# Reading a Two-Helix Binder Against Chorismate Mutase

The target is chorismate mutase from Brevundimonas, possibly a single domain of it.

Target sequence: MRERKLATLRTELDALDRQMVKALARRQRVVEAIARLKGDPDKVRDPTRIEAVLANVLRAADLAGLSPAIAEPVWRLLVDRCADHEAAWLQARAEPPRDSCCGCQEDSAVR

Starting binder sequence: SKKLTKKELLKLAEKVFDAQMDKIEKMVEEAEENGASDDDLNDIADLVDNAFTAYMFYLIYILLNVDDDDDG

The two are predicted to dock like this:
């Protein structure tokens, strides 16, 4: 086994992991804002959209050489967990704490 | 021939994703200020999903199909 090649590959994988985490965090914040604008936790999850996303992911995975046995459960879990996170966040904020703005402060949290 | 390295291609993919997300985030800001229908919000969600999926797919494609040796 060639240790120099492995060390280079390890460095590339570490950088890729960081890129993916940053992208996921950015996606999460946008999805949170969309859910907040819908305002109804029951509207956060749309099964028809979830299946359309998964179909596109599986096509993309096949073209890239990623196994569908990896791609489908990973993206399904991602979408489900993000939807659950947003629904939970909306439920926690459905109670306006005061008579001022309905939880939107003068500071925009999304930027 | 002289081409971008794998690292440079991964960085370019990130730059494209960031530009797409910059535009999407402005659409969300406008929706927050002016209101938006559920259809408009679903359109923004589609843009996010498309941008994210394309970025993940491009990262995988570069990793699997671009030589890690650059003609340097």
């Amino acid at each position: 086994m060639r240790e120099r090649k492995l060390a280079t590959l390890r460095t590339e994988l570490d950088a890729l992991d960081r890129q993916m985490v940053k992208a996921l965090a950015r996606r999460q914040r946008v999805v949170e804002a969309i859910a907040r604008l819908k305002g109804d936790p029951d509207k956060v999850r749309d099964p028809t959209r979830i299946e359309a996303v998964l179909a596109n992911v599986l096509r993309a995975a096949d073209l890239a050489g990623l196994s569908p046995a990896i791609a489908e459960p990973v993206w399904r879990l991602l979408v489900d967990r993000c939807a659950d996170h947003e629904a939970a966040w909306l439920q926690a904020r459905a109670e306006p704490p005061r008579d001022s703005c309905c939880g939107c402060q003068e500071d925009s949290a999304v930027r | 021939s002289k081409k971008l390295t794998k690292k440079e291609l991964l960085k370019l993919a990130e730059k494209v994703f960031d530009a797409q997300m910059d535009k999407i985030e402005k659409m969300v800001e406008e929706a927050e200020e002016n209101g938006a229908s559920d259809d408009d919000l679903n359109d923004i969600a589609d843009l996010v999903d498309n941008a994210f999926t394309a970025y993940m797919f491009y990262l995988i494609y570069i990793l699997l199909n671009v030589d890690d040796d650059d003609d340097g």

All structures, contacts and binding effects described here are computed, and none has been measured.

## Along the first binder helix

The working design is, for now, the starting binder. Its Glu29 sits on helix 1 and makes no steady contact with the target. Could you say whether glutamate 29 to methionine weakens or strengthens the binder's predicted grip? Neither: the grip is expected to stay essentially unchanged. Met29 finds no steady partner either. Exchanging a charge for a greasy side chain probably matters little where nothing on the target is within steady reach. The working design stays as it was.

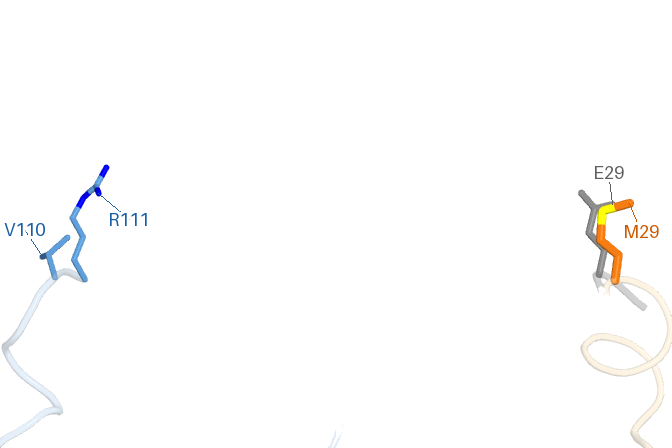
Binder glutamate 29 to methionine, with the old side chain in gray, the new one in orange and target residues Val110 and Arg111 in blue. Dashes in these pictures mark polar contacts in a single prediction; the text goes by what most predictions agree on, which may be fewer bonds.

Next come two substitutions together: methionine 21 to tyrosine on helix 1 and leucine 41 to tryptophan on helix 2. Met21 packs against target Arg26 and Val30, while Leu41 lies against target Leu37 and Lys38. Does this double variant hold on to the target more tightly? Seemingly not; its predicted grip stays similar, and the working design is kept. Tyr21 also reaches target Arg27, and Trp41 also reaches target Ile34, but binder Val48 loses its packing on target Val30. The larger rings may simply trade one greasy contact for another.

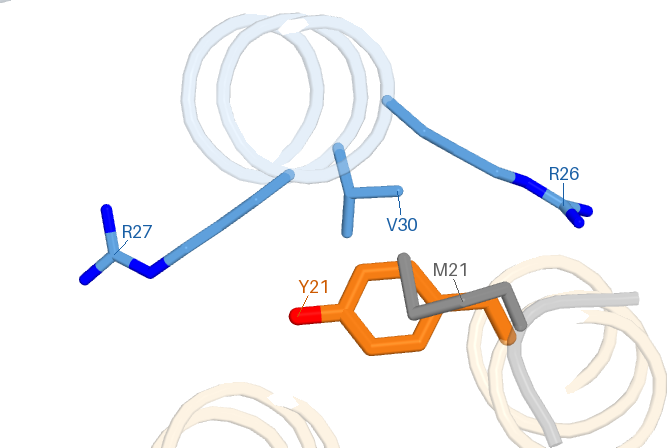
Binder methionine 21 to tyrosine, beside target residues Arg26, Arg27 and Val30.

Now try methionine 21 to phenylalanine, joined by aspartate 38 to glutamate at the start of helix 2. Met21 has the same partners as before, and Asp38 forms a salt bridge with target Lys43. Does the pair help or hurt predicted binding? Neither, so the working design does not change. Phe21 packs on target Arg26, Arg27 and Val30, and Glu38 keeps the salt bridge while also lying against Lys43. Both positions keep their chemical character, one greasy and one acidic, which may be why so little shifts.

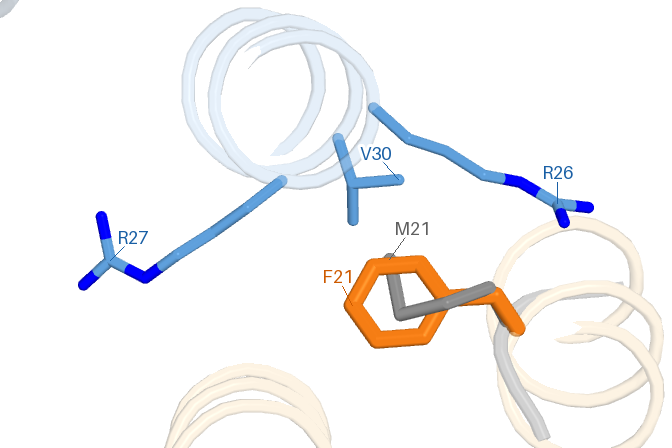
Binder methionine 21 to phenylalanine, beside target residues Arg26, Arg27 and Val30.

Consider lysine 6 to glycine together with valine 28 to tyrosine, both on helix 1. Lys6 forms a salt bridge with target Glu12. Val28 only brushes target Val30, Ala33, Ile34 and Leu37. Is the binder improved? It appears not; predicted binding becomes far worse, and the working design stands. Gly6 has no steady contact, whereas Tyr28 packs on target Ala33 and Leu37. The lost charge pair may contribute, as may the bulk of tyrosine, but the contacts do not account for so large a drop, and the two substitutions cannot be separated.

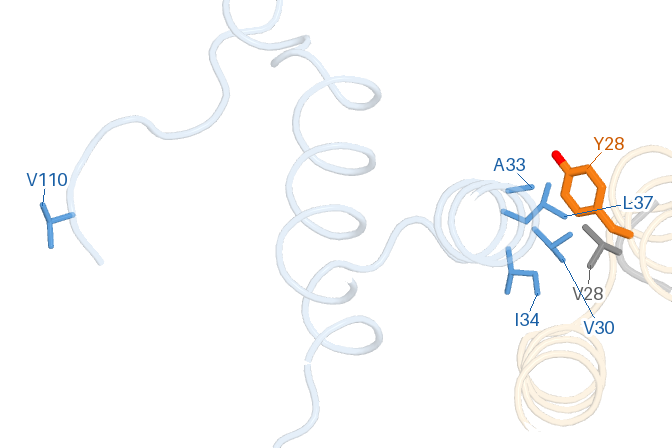
Binder valine 28 to tyrosine, beside target residues Val30, Ala33, Ile34, Leu37 and Val110.

## Acids and neighbors facing the target's arginines

Asp18, on helix 1, forms a salt bridge with target Arg26. Suppose you are deciding whether to order the aspartate 18 to glutamate variant: should you expect it to bind better or worse than the working design? Neither; it is predicted to be about the same, and it is not carried forward. Glu18 keeps the salt bridge, packs on Arg26 and adds a hydrogen bond from its backbone. Elsewhere, binder Val48 loses its packing on target Arg27 and Val30. The unchanged negative charge probably explains most of the similarity.

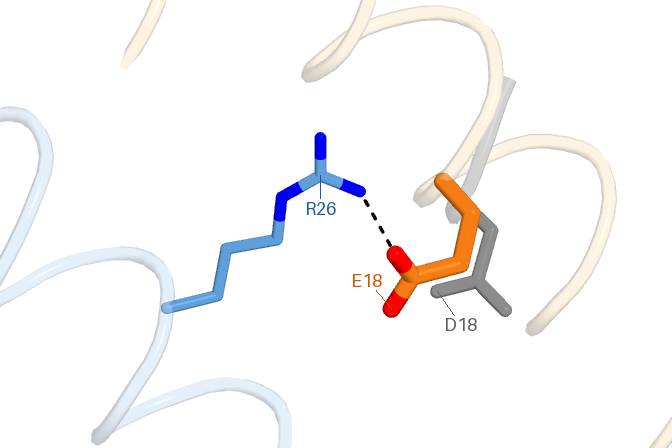
Binder aspartate 18 to glutamate, beside target residue Arg26.

A turn further along, Asp22 also forms a salt bridge with target Arg26. Change aspartate 22 to tyrosine, and glutamate 29, still without a steady partner, to leucine. Is the predicted grip weaker or stronger? Essentially unchanged, so the working design remains. Tyr22 makes only light contact with Arg26, and Leu29 makes none that lasts. Binder Leu10 and Tyr55 also lose their hydrogen bonds to target Gln19. The contacts alone would suggest a cost; perhaps binder Asp18 and Glu25, which also pair with Arg26, supply enough negative charge.

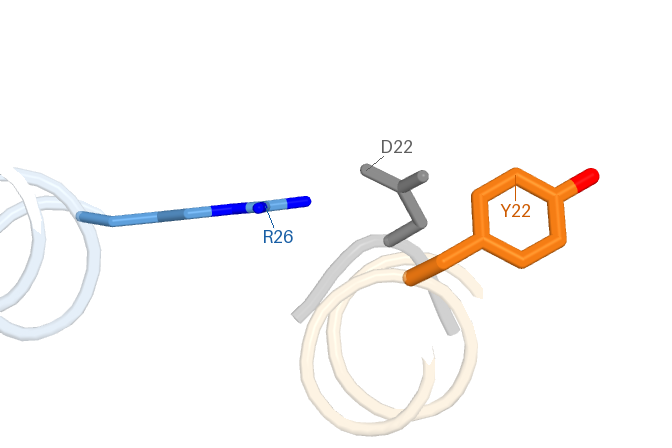
Binder aspartate 22 to tyrosine, beside target residue Arg26.

Glu14 on helix 1 forms a salt bridge with target Lys22, and Asp38 on helix 2 has one with target Lys43. Does a variant with glutamate 14 to glycine and aspartate 38 to glutamate hold on more tightly? Seemingly not; its modelled grip stays similar, and the working design is unchanged. Gly14 has no steady contact, while Glu38 keeps its salt bridge and packs on Lys43. The charge pair with Lys22 may carry little weight, though the accompanying substitution leaves some doubt.

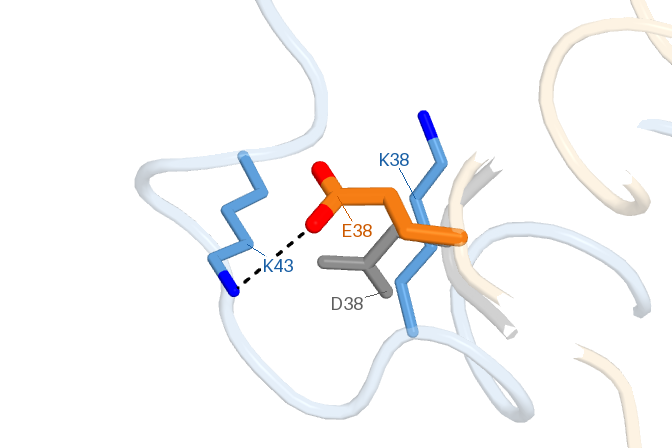
Binder aspartate 38 to glutamate, beside target residues Lys38 and Lys43.

Return to Val28, which lightly touches target Val30, Ala33, Ile34 and Leu37. Does valine 28 to leucine, on its own, help or hurt predicted binding? Neither, and the working design is retained. Leu28 packs more firmly on Ile34, while binder Val48 gives up its packing on target Arg27. One modest greasy side chain replaces another, so a similar result is plausible.

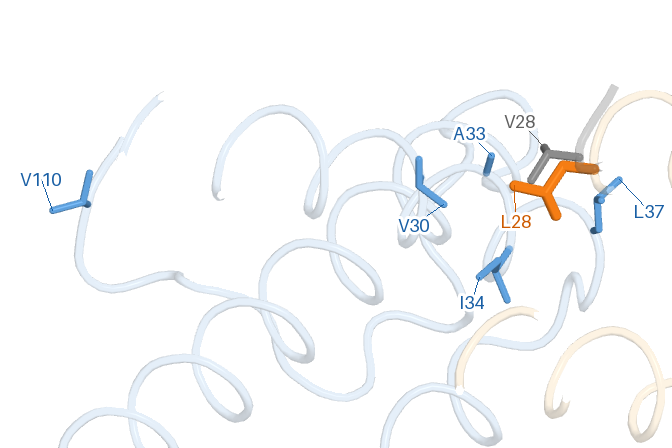
Binder valine 28 to leucine, beside target residues Val30, Ala33, Ile34, Leu37 and Val110.

Now make methionine 21 to glutamine and aspartate 22 to glutamate together. Met21 packs on target Arg26 and Val30, and Asp22 forms a salt bridge with Arg26. Is the binder improved? It appears not; predicted binding worsens, and the working design is kept. Gln21 still packs on Arg26 but no longer on Val30, Glu22 only grazes Arg26, and binder Leu10 loses its backbone hydrogen bond to target Gln19. A polar side chain is probably a poorer match for Val30 than a greasy one, but the paired change prevents a firm assignment.

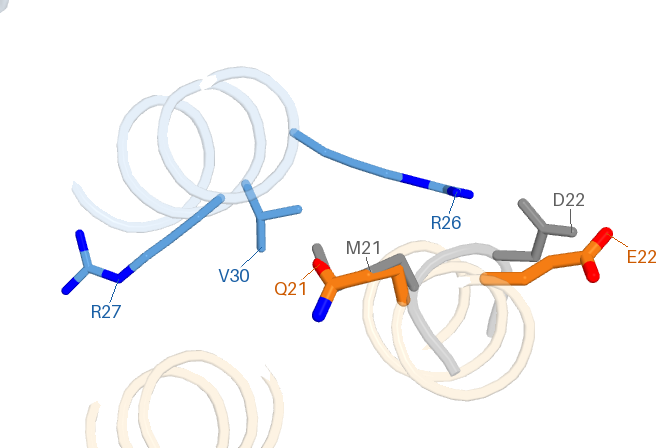
Binder methionine 21 to glutamine and aspartate 22 to glutamate, beside target residues Arg26, Arg27 and Val30.

## Where the two helices flank the middle of the target

Phe52, on helix 2, packs on target Ala23, Leu24, Arg27 and Leu78. Would you order phenylalanine 52 to histidine, expecting better or worse binding than the working design? Neither; the prediction is about the same, so Phe52 stays. His52 keeps Ala23, Leu24 and Arg27 but gives up Leu78. Because histidine is also a flat aromatic ring, it may preserve enough of the packing.

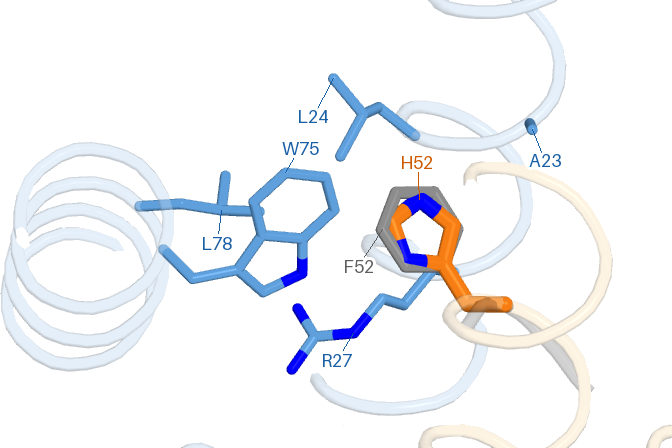
Binder phenylalanine 52 to histidine, beside target residues Ala23, Leu24, Arg27, Trp75 and Leu78.

On helix 1, Leu10 makes a backbone hydrogen bond to target Gln19, and Phe17 packs on target Ala23. Do leucine 10 to arginine and phenylalanine 17 to tryptophan, made together, weaken or strengthen the predicted grip? They strengthen it, and this becomes the working design. Arg10 keeps the backbone hydrogen bond, adds another to Gln19 and packs on that residue; Trp17 still packs on Ala23. Binder Lys6 loses its salt bridge with target Glu12. A long polar side chain plausibly suits polar Gln19, but the gain belongs to the pair.

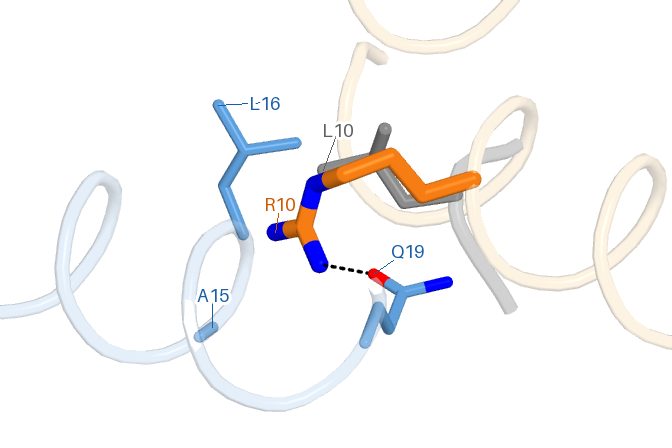
Binder leucine 10 to arginine, beside target residues Ala15, Leu16 and Gln19.

## Charges at the helix edges

With Arg10 and Trp17 in place, look at Ala45 on helix 2, which only brushes target Ile34 and Arg49. Does alanine 45 to glutamate give a tighter hold? Seemingly not; the modelled grip stays similar, and Ala45 remains. Glu45 packs on Ile34 and Arg49 and forms salt bridges with target Lys38 and Arg49, but it also comes close to target Glu86. Repulsion between those two acids may offset the new attractions.

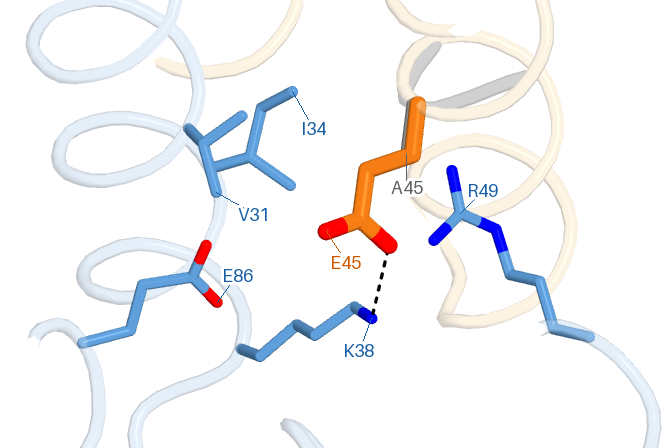
Binder alanine 45 to glutamate, beside target residues Val31, Ile34, Lys38, Arg49 and Glu86.

Glu32, near the end of helix 1, now forms a salt bridge with target Arg36 and packs on target Leu37. Asp38 packs on target Lys43 and pairs with its charge. Do glutamate 32 to lysine and aspartate 38 to asparagine together help or hurt predicted binding? Neither, and the working design is unchanged. Lys32 still packs on Leu37, but both salt bridges disappear, leaving Asn38 in light contact with target Lys38 and Lys43. The contacts do not explain the absence of a penalty; these charge pairs may count for little.

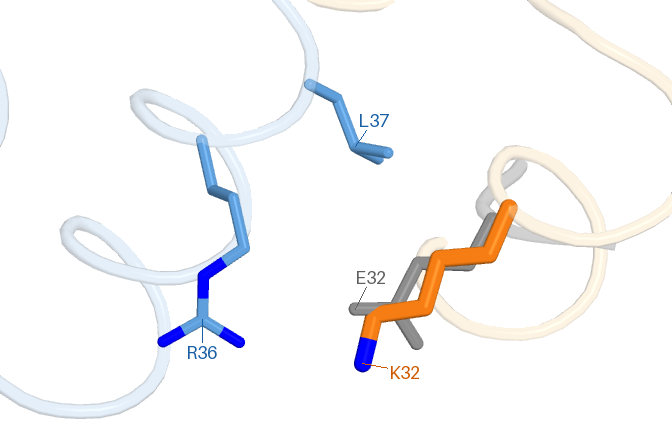
Binder glutamate 32 to lysine, beside target residues Arg36 and Leu37.

Glu14 forms its salt bridge with target Lys22, and Asp46 on helix 2 has one with target Arg49. Is the binder improved by glutamate 14 to valine together with aspartate 46 to glutamate? It appears not; no real change is predicted, and the working design stays. Val14 barely meets target Gln19, Glu46 only skims Arg49, and binder Arg10 loses its contacts with Gln19. Trp17 gains packing on target Arg26, which might compensate in part, but the contacts do not settle the matter.

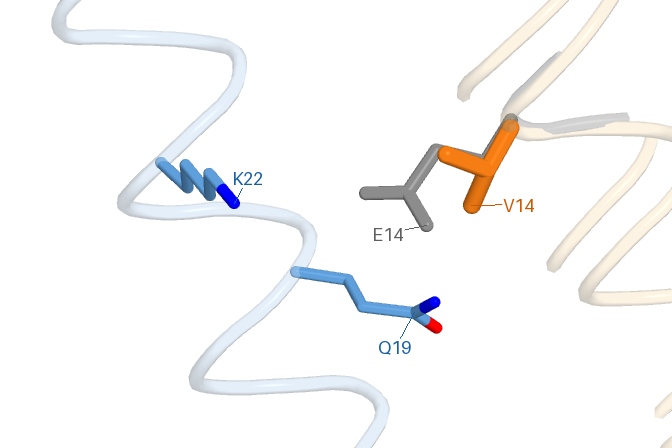
Binder glutamate 14 to valine, beside target residues Gln19 and Lys22.

## The greasy face of the second helix

Binder Phe57, on helix 2, packs on target Val57, Ala60, Ala61, Leu66 and Trp75. If you were choosing whether to order phenylalanine 57 to methionine, would you expect better or worse binding than the working design? Better; binding is predicted to improve, and Met57 is carried forward. It keeps Ala60, Ala61, Leu66 and Trp75 while giving up target Val57. The contact changes do not show why this helps, though methionine's flexible greasy chain may settle more easily among these side chains than a rigid ring.

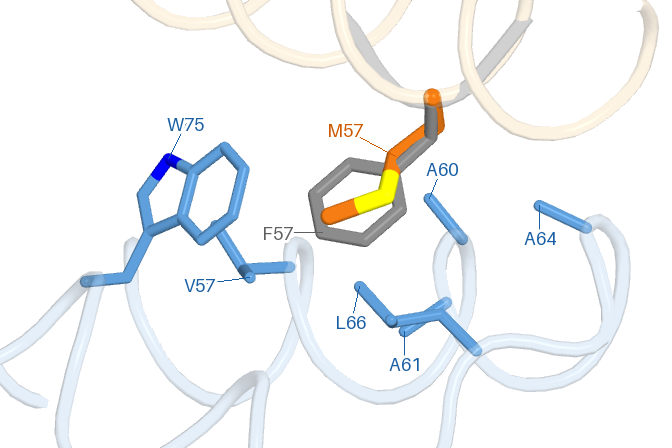
Binder phenylalanine 57 to methionine, beside target residues Val57, Ala60, Ala61, Ala64, Leu66 and Trp75.

Val48, also on helix 2, lightly touches target Arg27, Val30, Val31 and Ile34. Does valine 48 to threonine weaken or strengthen the predicted grip? Neither; it is essentially unchanged, and Val48 remains in the working design. Thr48 packs on Val30. The two side chains are similar in size, which may outweigh threonine's added polarity.

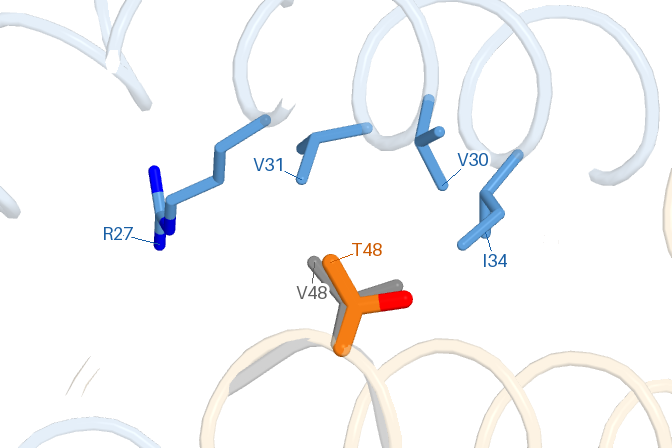
Binder valine 48 to threonine, beside target residues Arg27, Val30, Val31 and Ile34.

## What this target wants from a binder

The overall best design carries Arg10, Trp17 and Met57, and is predicted to bind far better than the start.

Final binder sequence: SKKLTKKELRKLAEKVWDAQMDKIEKMVEEAEENGASDDDLNDIADLVDNAFTAYMMYLIYILLNVDDDDDG

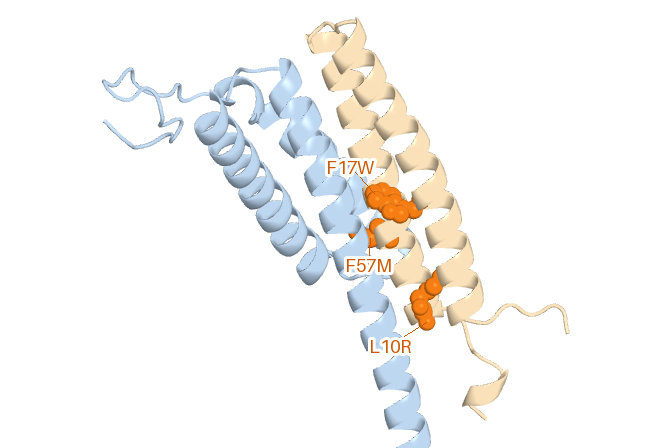
The whole final complex, with the target in pale blue, the binder in pale orange, and the side chains that differ from the start, Arg10, Trp17 and Met57, as orange spheres.

The predictions favor a greasy face on helix 2. Methionine at 57 is the clearest single preference, set against target Ala60, Ala61, Leu66 and Trp75. At 52, phenylalanine and histidine are predicted to do about equally well. Binder Met56, Leu59, Ile60 and Leu63 extend this face toward target Leu16, Met20, Leu66 and Trp75, but they were never varied.

On helix 1, arginine at 10 with tryptophan at 17 is favored as a pair; neither can claim the gain alone. Position 21 accepts methionine, tyrosine or phenylalanine beside target Arg26 and Val30. Glutamine is best avoided there, with the caution that it was tried only alongside a change at 22. Position 28 accepts valine or leucine; tyrosine there, combined with the loss of Lys6, coincided with the largest predicted drop.

Negative charge suits the target's arginines, and either acid serves at 18. Yet individual salt bridges at 14, 22, 32, 38 and 46 could be lost, in the combinations tried, without a clear predicted cost. An added acid at 45 brought no gain, perhaps because target Glu86 is near. The predictions therefore favor tuning the greasy fit before adding more charge at the edges.